Researcher: An arginine sits amid the helical binding site on this arthropod tubulin-specific chaperone A. What surrounds it in the complex with our antibody Fv?

Target: MADPRVRQIFIKSGVVKRYAKEKISYEKEAEKEKQRLEKFRRENRDEHDIKKQEEVIQENLMMIPDCQRKLRAAYDELNDMLKNEKDLEEKDEYIKAKDVLKEAEPELA

Starting Fv: VH: EVQLQQSGPELVKPGASVKVSCKASGYTFTDYDMYWVKQNHGESLEWIAYIFIDFDYAFYNQKFQGKATVTLDKSSSTAFMHLNSLTSEDSAVYYCARDSPFSLFWGQGTLVTVSA VL: QAVVTQESALTTSPGETVTLTCRSSTGAVTDDNYANWVQEKPDHLFSGLIGVAGRRFPGVPARFSGSLTGDKAVLTITGAQTEDEAIYFCALRYGLEVVFGGGTKLTVL

The predicted pose of the binder on its target:
């Protein structure tokens, strides 16, 4: 039977990675949709089309602070867990969790 | 345009293994994550695994730990789910699904029938 | 361990508003559960409808909306159409684990 602490480290690392990826995804989508709005304006698209595009952009932007808050909480929880469970430092799950923290750190800002 | 094309139905005997493939097209394979899902007799759905394609590693539902293993061939944009030591309880339709905040695409399903 | 519960069946008529619910055995459904709604049509045709924060996926008709109301996740179909006859699953996340409800068979007569 696998050590329950190892399973928890693995699960929590997945949560951190997911929040980081979601934040990046919303940022990329918002930028893509801003470029589409710029195109719509150059094409003199109908006002309804312009307004709908602006709403899409706002929706994506609103998700970013929420993702950052959740990411920070998940990051801190995993980081604390790794400090408390150093006897597991040679396990693959522990090593991968450290890699996840390193990868996610730039997205905390 | 986004498609997840799964391998065809499998009829196998108890104790055998199967390998279900899921080929992605219409997008960059490593940009998205994947689920595998089991549907029992067209009724209940069970999550099997969640895969971070870019990290090439999977989180398994504890119920499927040791039963299911996901592997990737990034060069062909294909994921494989291996089911071992099959019993009649493994008879089901199995799906891969691409997960993202903006879309959810399911494969067409792969029927696995385990019969003596 | 969590159990996700949905109505087993509902019947409506074209043009009516119908509400499908999704409950968690662990307590109130929150935005941390990432409620997702998926439609199954004949021959195992699965389509995503509603994702994180009640967001409709591309191509999903505006008559579909998702929300959290009281302790539940809710899918509302405003002005049901005969083509909406299907089975609707909700899925709740608990970390990286996903639990599906039993599905609601919607009949539109």
């Amino acid at each position: 039977m696998a050590d329950p602490r190892v399973r928890q480290i693995f699960i929590k690392s997945g949560v951190v990675k997911r929040y980081a990826k979601e934040k990046i995804s919303y940022e990329k989508e918002a930028e893509k949709e801003k470029q589409r709005l710029e195109k719509f304006r150059r094409e003199n698209r109908d006002e309804h089309d312009i307004k709908k595009q602006e709403e899409v952009i706002q929706e994506n932007l609103m998700m970013i602070p929420d993702c950052q808050r959740k990411l920070r909480a998940a990051y801190d929880e995993l980081n604390d867990m790794l400090k408390n469970e150093k006897d597991l430092e040679e396990k693959d799950e522990y090593i991968k969790a450290k890699d996840v923290l390193k990868e996610a750190e730039p997205e905390l800002a | 345009e986004v498609q997840l094309q799964q391998s065809g139905p499998e009829l196998v005997k108890p104790g055998a293994s199967v390998k279900v493939s899921c080929k992605a097209s219409g997008y960059t394979f490593t940009d998205y994550d994947m689920y595998w899902v089991k549907q029992n007799h067209g009724e209940s759905l069970e999550w099997i695994a969640y895969i971070f394609i870019d990290f090439d590693y999977a989180f398994y539902n504890q119920k499927f730990q040791g039963k299911a293993t996901v592997t990737l061939d990034k060069s062909s944009s294909t994921a494989f789910m291996h089911l071992n030591s099959l019993t009649s309880e493994d008879s089901a339709v199995y799906y891969c699904a691409r997960d993202s905040p903006f879309s959810l695409f399911w494969g067409q399903g792969t029927l696995v029938t385990v019969s003596a | 361990q969590a159990v996700v519960t949905q109505e087993s069946a509902l019947t409506t008529s074209p043009g009516e508003t119908v509400t499908l619910t999704c409950r968690s055995s662990t307590g109130a459904v929150t935005d941390d559960n990432y409620a997702n709604w998926v439609q199954e049509k004949p021959d195992h045709l699965f389509s995503g409808l509603i994702g994180v924060a009640g967001r409709r996926f591309p191509g999903v008709p505006a008559r579909f909306s998702g929300s959290l109301t009281g302790d539940k996740a809710v899918l509302t179909i405003t002005g049901a159409q005969t083509e909406d006859e299907a089975i609707y699953f909700c899925a709740l996340r608990y970390g990286l684990e996903v639990v599906f409800g039993g599905g609601t068979k919607l009949t539109v007569l």

Modeller: That is target Arg18, near Lys17 and Lys21, and loops from both antibody chains meet there. These structures and binding effects, however plausible, are computed rather than measured. Numbering is sequential along each chain. Antibody residues are marked heavy or light, and the rest are the target's.

Researcher: Light Leu96, in CDR-L3, lies against Gly14, Val15 and Arg18. Would light L96G be a gain or a loss for binding?

Modeller: A predicted loss, so the start remains the working design. Glycine only grazes Ile11, and light Tyr34 loses its hydrogen bond to Glu22. The leucine probably fills space beside the target's small Gly14.

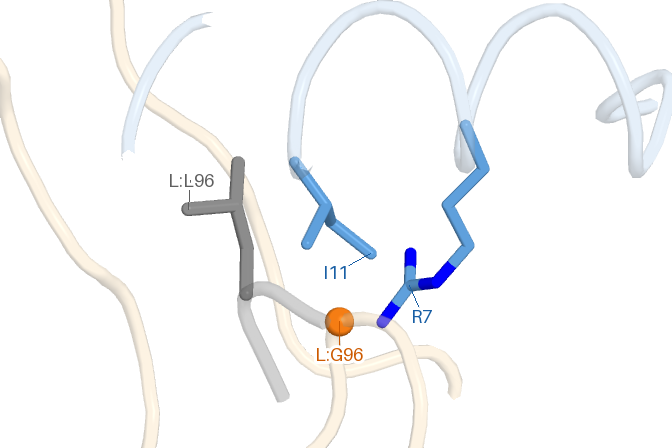
Light L96G near Arg7 and Ile11, with the old binder laid onto the new pose; old side chains are gray, new ones orange and target residues blue. Here and below, any dashes link polar atoms that lie close in one sampled model; some don't hold up in repeat predictions, and the text doesn't count them.

Researcher: Heavy Phe52, in CDR-H2, touches Gly14, Lys17, Arg18 and Lys21. Does heavy F52T retain less affinity than the working design?

Modeller: Yes, it is predicted to retain less. Threonine reaches only Lys17. A broad ring seems needed to span the helix and cover the hydrocarbon stems of those basic residues.

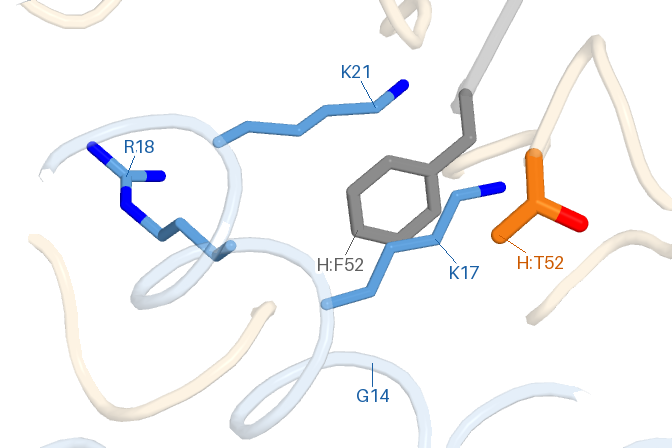
Heavy F52T with Gly14, Lys17, Arg18 and Lys21.

Researcher: Heavy Phe59 rests on Phe10, Ile11 and Gly14, and light Ala53 on Met63. Would you expect heavy F59H/light A53W to loosen the hold?

Modeller: Yes, the predicted hold loosens greatly. No reliable pose emerges, so contacts cannot explain it. Histidine may be too polar or tryptophan too bulky, but their effects are not separated.

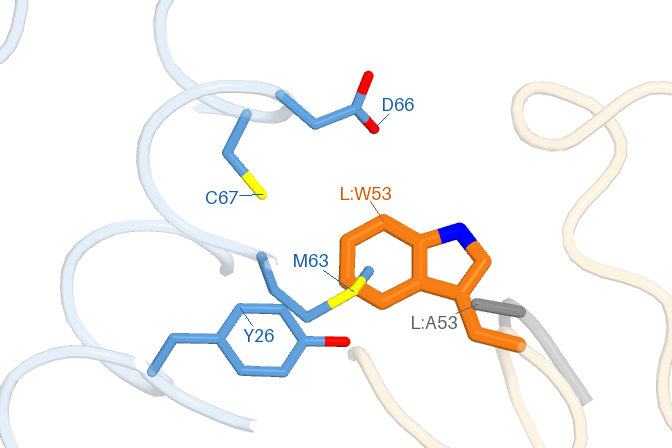
Light A53W laid onto the earlier design's pose, with Tyr26, Met63, Asp66 and Cys67.

Researcher: In CDR-L3, light Arg93 lies against the like-charged Arg18, which light Gly95 just brushes. Would light R93W/G95Q be a gain or a loss?

Modeller: A computed gain, and both changes enter the working design. Tryptophan keeps the Arg18 contact, while glutamine reaches Ile11 and Val15. Replacing a repelling charge with an aromatic face plausibly suits arginine, though either change could be responsible.

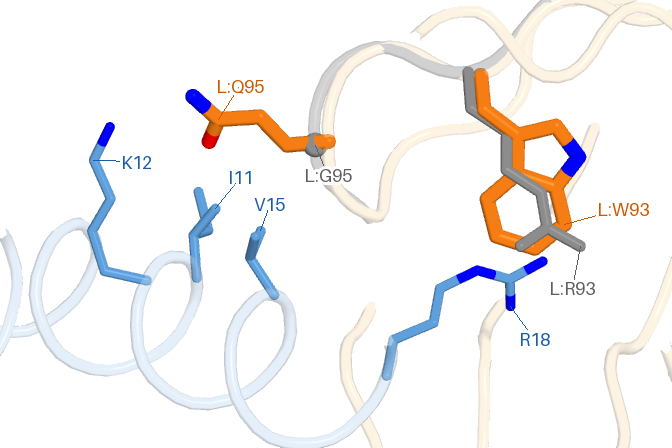
Light R93W/G95Q with Ile11, Lys12, Val15 and Arg18.

Researcher: Heavy Phe55, in CDR-H2, meets Lys17, Val100 and Glu103. Does heavy F55I retain less affinity?

Modeller: No, predicted affinity is about the same, and phenylalanine stays. Isoleucine keeps only Lys17, suggesting that the ring's other contacts add little here.

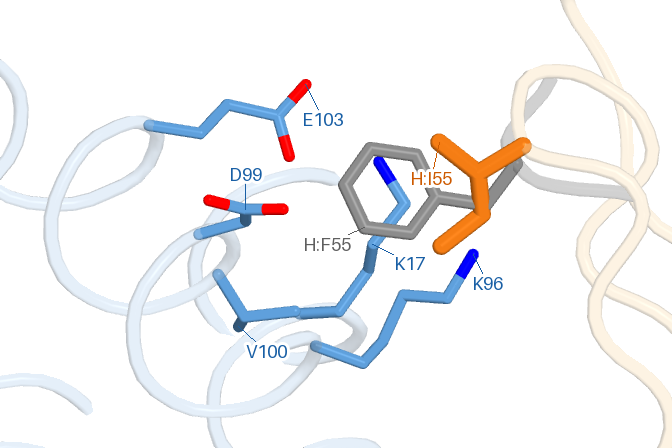
Heavy F55I with Lys17, Lys96, Asp99, Val100 and Glu103.

Researcher: Nearby, heavy Tyr57 leans on Phe10 and Lys96. Would you expect heavy Y57M to loosen the hold?

Modeller: No, it tightens the modelled hold and is carried forward. Methionine keeps both partners and adds Val100. The backbone of heavy Asp56 gains a hydrogen bond to Lys96, although heavy Asp54 loses its salt bridge with Lys21. A flexible, unbranched side chain may settle better between these target residues.

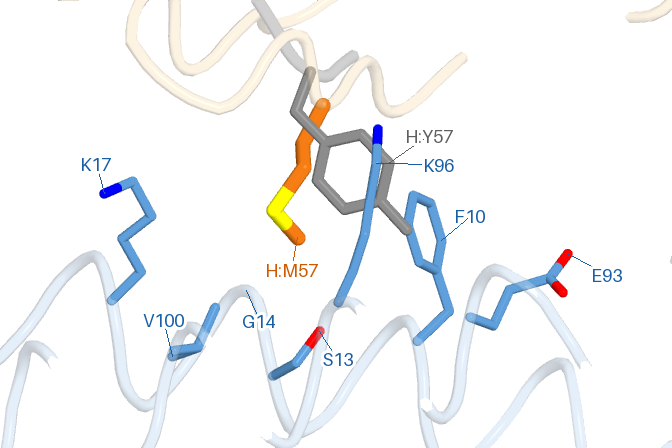
Heavy Y57M with target residues including Phe10, Lys96 and Val100.

Researcher: Heavy Phe102, in CDR-H3, covers Ser25, Tyr26 and Glu29. Would heavy F102P be a gain or a loss?

Modeller: A loss, by prediction. Proline touches Glu22 instead, and heavy Phe52 slips off Arg18 and Lys21. Giving up the aromatic contact is a likely cost, and proline may also reshape the loop.

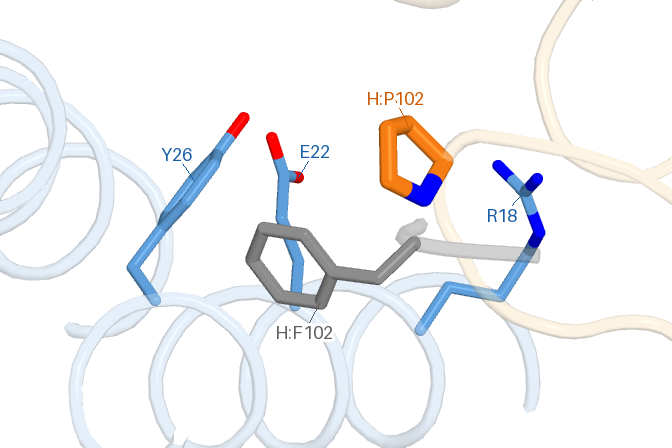
Heavy F102P with Arg18, Glu22 and Tyr26, the old binder laid onto the new pose.

Researcher: Heavy Y50D/F102M replaces that same ring along with heavy Tyr50, which skims Arg18 from CDR-H2. Does this variant retain less affinity?

Modeller: Yes, far less is predicted. Aspartate finds no lasting target contact, methionine keeps only Glu29, and heavy Phe52 again leaves Arg18 and Lys21. Losing either ring could be to blame. An acid placed near arginine does not necessarily pair with it.

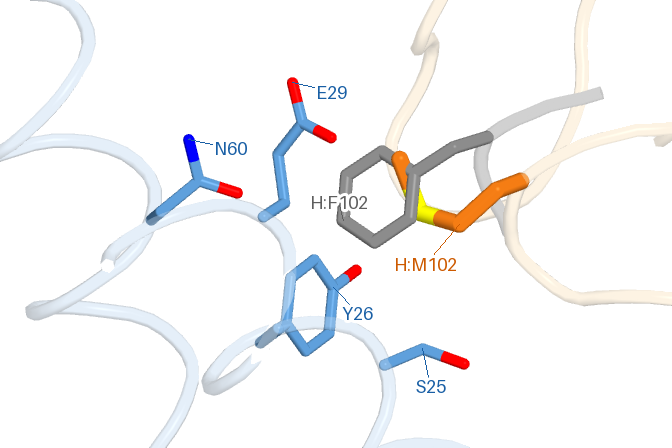
Heavy F102M with Ser25, Tyr26, Glu29 and Asn60.

Researcher: Light Tyr34, in CDR-L1, touches Arg18 and hydrogen-bonds to Glu22. Would light Y34W loosen the hold?

Modeller: No, the expected hold is essentially unchanged, and tyrosine stays. Tryptophan lies against Val15, Arg18 and Tyr19, and light Asp32 gains a hydrogen bond to Tyr19. These additions may offset the lost bond to Glu22.

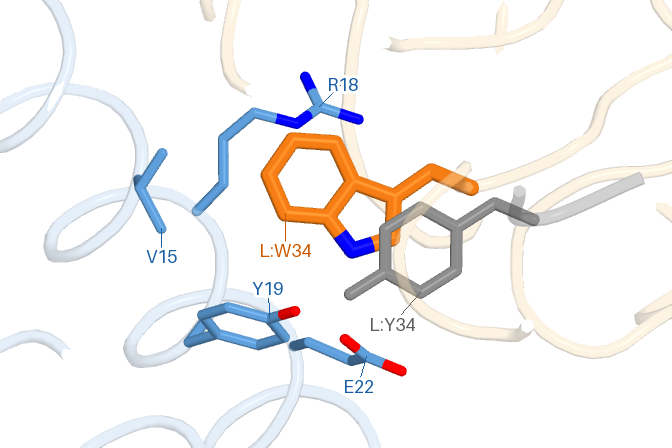
Light Y34W with Val15, Arg18, Tyr19 and Glu22.

Researcher: Heavy Asp33, in CDR-H1, forms a salt bridge with Lys21. Would heavy D33Y be a gain or a loss?

Modeller: A predicted loss. Tyrosine still touches Lys21 but cannot balance its charge. Heavy Asp54 regains a bridge to that lysine, apparently without making up the difference.

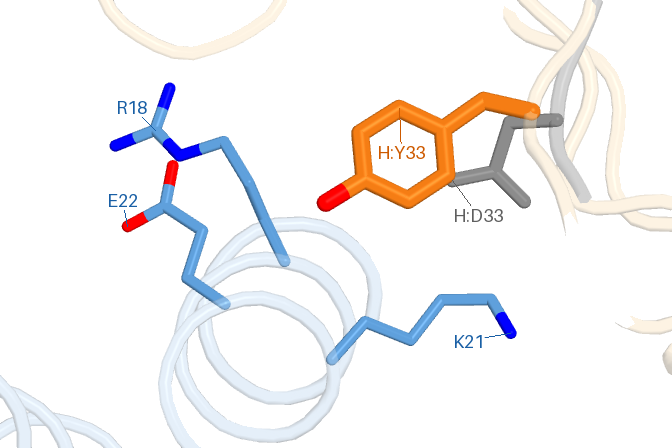
Heavy D33Y with Arg18, Lys21 and Glu22.

Researcher: Heavy Phe55 now contacts Lys17, Asp99, Val100 and Glu103, with a backbone hydrogen bond to Lys96. Light Val52, in CDR-L2, grazes Tyr26. Does heavy F55Y/light V52I retain less affinity?

Modeller: Yes, computed affinity falls. Tyrosine keeps the ring's contacts, and isoleucine only brushes Glu22 and Tyr26. The backbone bonds from heavy positions 55 and 56 to Lys96 disappear, which may be the cost, though neither change can be singled out.

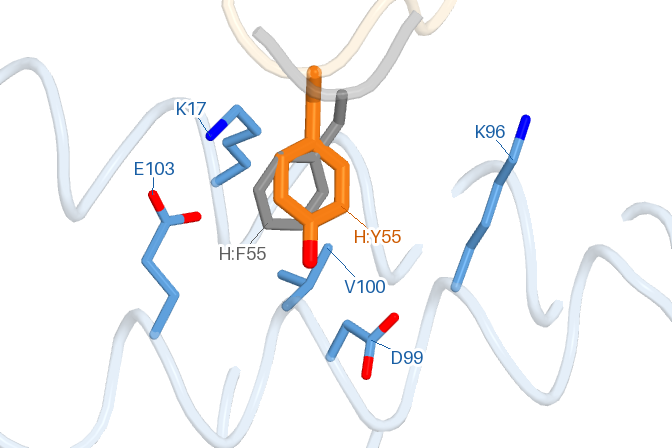
Heavy F55Y with Lys17, Lys96, Asp99, Val100 and Glu103.

Researcher: Heavy Met57 sits among Phe10, Lys96 and Val100. Would you expect heavy M57L to loosen the hold?

Modeller: Yes, it loosens in the prediction. Leucine keeps Phe10 and Lys96 but misses Val100, and the heavy Asp56 backbone bond goes. The tyrosine version lacks both too, so methionine's reach and flexibility probably matter beyond its hydrophobicity.

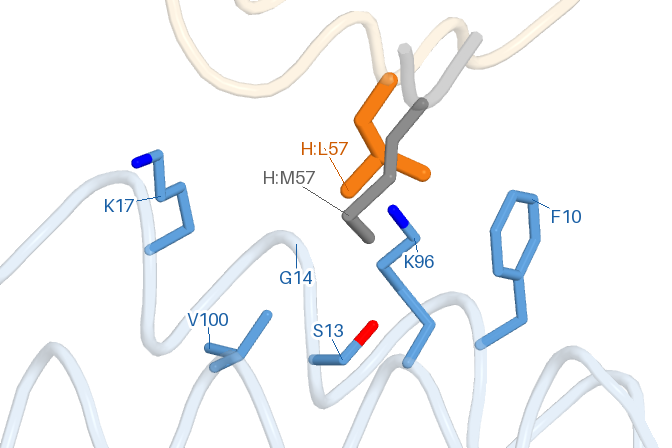
Heavy M57L with target residues including Phe10, Lys96 and Val100.

Researcher: Heavy Pro101, in CDR-H3, touches Ser25. Would heavy P101W be a gain or a loss?

Modeller: A predicted gain, and it joins the working design. Tryptophan keeps Ser25 and extends over Arg18, Lys21 and Glu22. Light Tyr34 trades its Arg18 contact for a hydrogen bond to Lys70. The large ring likely covers helix surface that proline leaves open.

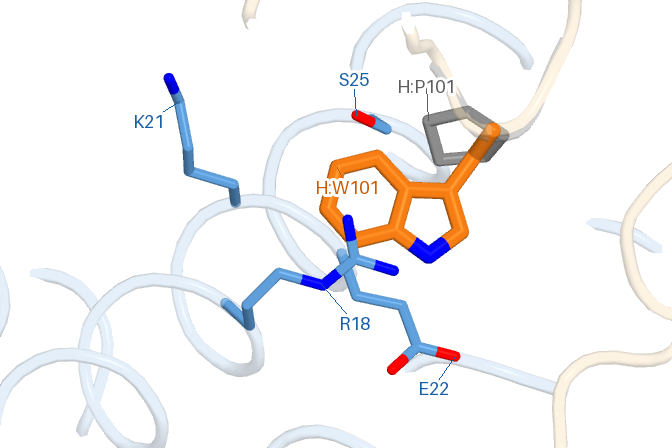
Heavy P101W with Arg18, Lys21, Glu22 and Ser25.

Researcher: Heavy Y50W/W101D replaces that tryptophan and heavy Tyr50, which now rests on Arg18 and hydrogen-bonds to it. Does the variant retain less affinity?

Modeller: Yes, it is expected to retain less. The new tryptophan scarcely meets Arg18, aspartate keeps only Ser25, and heavy Asp99 loses a salt bridge with Arg18. Both changes strip contacts from the arginine, so both may contribute.

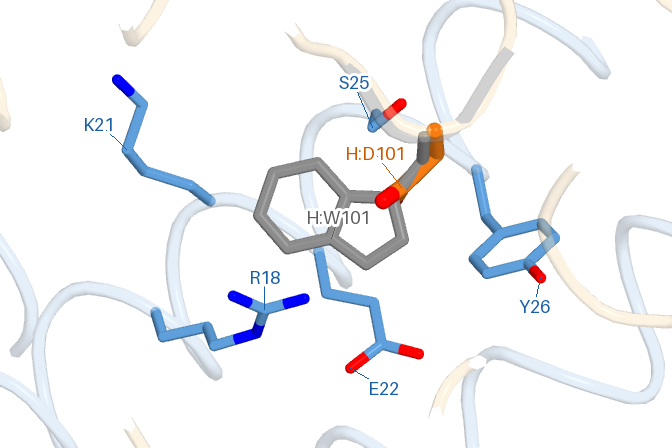
Heavy W101D with Arg18, Lys21, Glu22, Ser25 and Tyr26.

Researcher: Would heavy Y50I, replacing only that tyrosine against Arg18, loosen the hold?

Modeller: Yes, the modelled hold loosens sharply. Isoleucine touches Arg18 but offers no hydrogen bond. Heavy Asp33 switches from Lys21 to Lys17 and Arg18, and heavy Phe52 also leaves Lys21. Tyrosine's ring and hydroxyl seem to keep this charged network aligned.

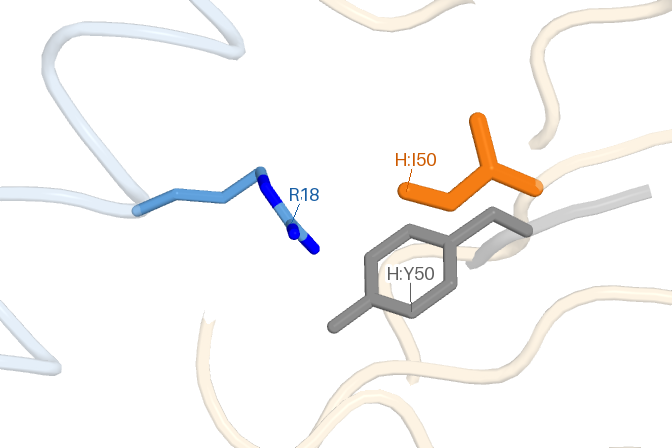
Heavy Y50I beside Arg18.

Researcher: Heavy Phe59, in CDR-H2, now lies on Phe10 and Gly14. Would heavy F59Y be a gain or a loss?

Modeller: Neither one, as predicted, so phenylalanine stays. Tyrosine preserves those contacts and hydrogen-bonds to the backbone of both residues. The bonds may merely repay the cost of taking its hydroxyl out of water.

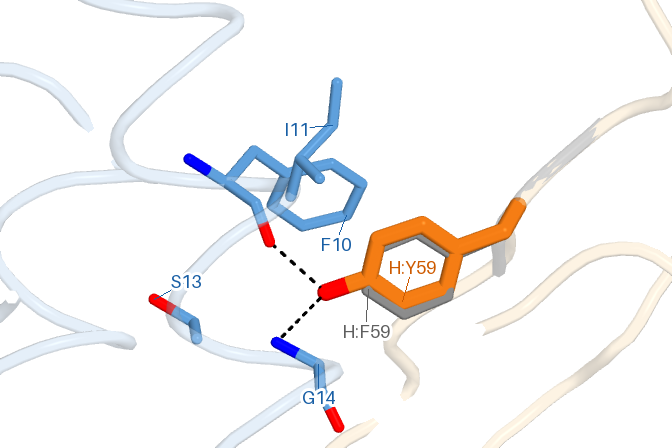
Heavy F59Y with Phe10, Ile11, Ser13 and Gly14.

Researcher: Heavy Phe102 still covers Ser25, Tyr26 and Glu29. Does heavy F102Q retain less affinity?

Modeller: Yes, predicted affinity drops. Glutamine makes only glancing contact with Ser25, and light Tyr34 loses its bond to Lys70. Like proline and methionine, it covers less of this patch, which appears to favor a flat aromatic ring.

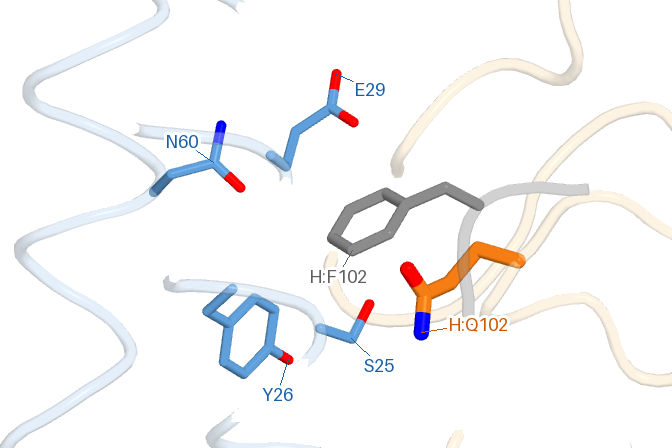
Heavy F102Q with Ser25, Tyr26, Glu29 and Asn60.

Researcher: Heavy Phe52 spans Gly14, Lys17, Arg18 and Lys21, and light Gln95 touches Val15. Would you expect heavy F52D/light Q95F to loosen the hold?

Modeller: Yes, the computed hold loosens. Aspartate forms salt bridges with Lys17 and Lys96, and phenylalanine meets Ile11 and Val15. However, heavy Asp33 loses its bridge to Lys21, and heavy Tyr50 its bond to Arg18. The heavy F52T trial suggests the missing ring matters, but the light change may contribute too.

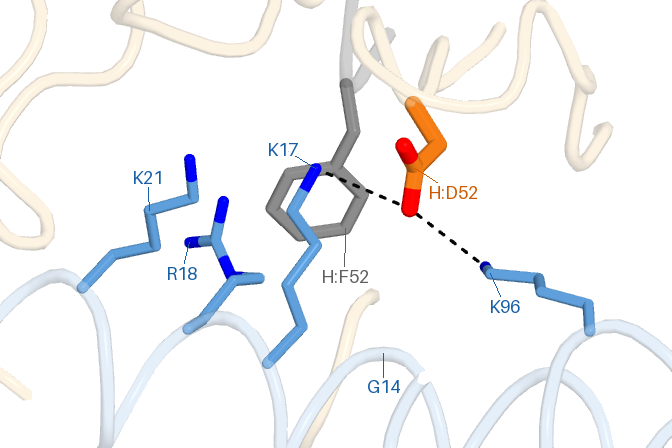
Heavy F52D with Gly14, Lys17, Arg18, Lys21 and Lys96.

Researcher: Which design comes out best overall?

Modeller: The one carrying heavy Y57M/P101W and light R93W/G95Q. It is predicted to bind far better than the start, with a confidently modelled interface.

Its sequence: VH: EVQLQQSGPELVKPGASVKVSCKASGYTFTDYDMYWVKQNHGESLEWIAYIFIDFDMAFYNQKFQGKATVTLDKSSSTAFMHLNSLTSEDSAVYYCARDSWFSLFWGQGTLVTVSA VL: QAVVTQESALTTSPGETVTLTCRSSTGAVTDDNYANWVQEKPDHLFSGLIGVAGRRFPGVPARFSGSLTGDKAVLTITGAQTEDEAIYFCALWYQLEVVFGGGTKLTVL

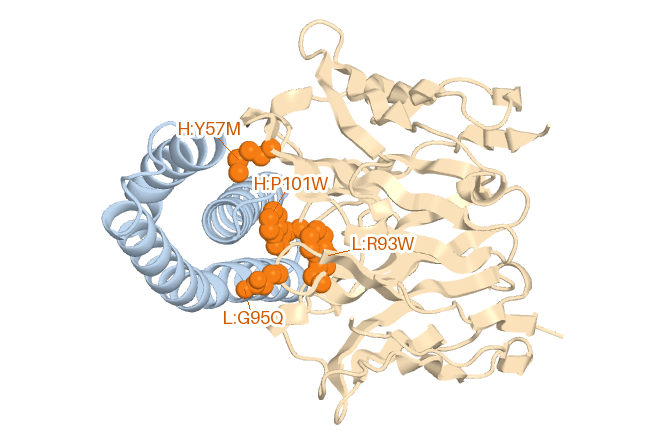
The final complex, with the target pale blue, the binder pale orange and side chains that differ from the start as orange spheres.

Researcher: What does this target want from a binder?

Modeller: The predictions favor aromatic rings around Arg18, with acids placed to pair with the basic helix. Heavy Tyr50 supplies a hydrogen bond, heavy Phe52 and heavy Trp101 provide broad cover, and heavy Asp33 and heavy Asp99 bridge to Lys21 and Arg18 respectively. Light Trp93 and light Gln95 are favored as a pair.

Around that core, they favor leucine at light 96 beside Gly14, phenylalanine at heavy 102 against Tyr26, and flexible methionine at heavy 57 reaching Val100, with the neighboring backbone bonds to Lys96 intact. Isoleucine at heavy 55, tyrosine at heavy 59 and tryptophan at light 34 are tolerated without benefit. The predictions argue against removing the acid at heavy 33 or trading the central rings for small or polar side chains, even where new salt bridges form.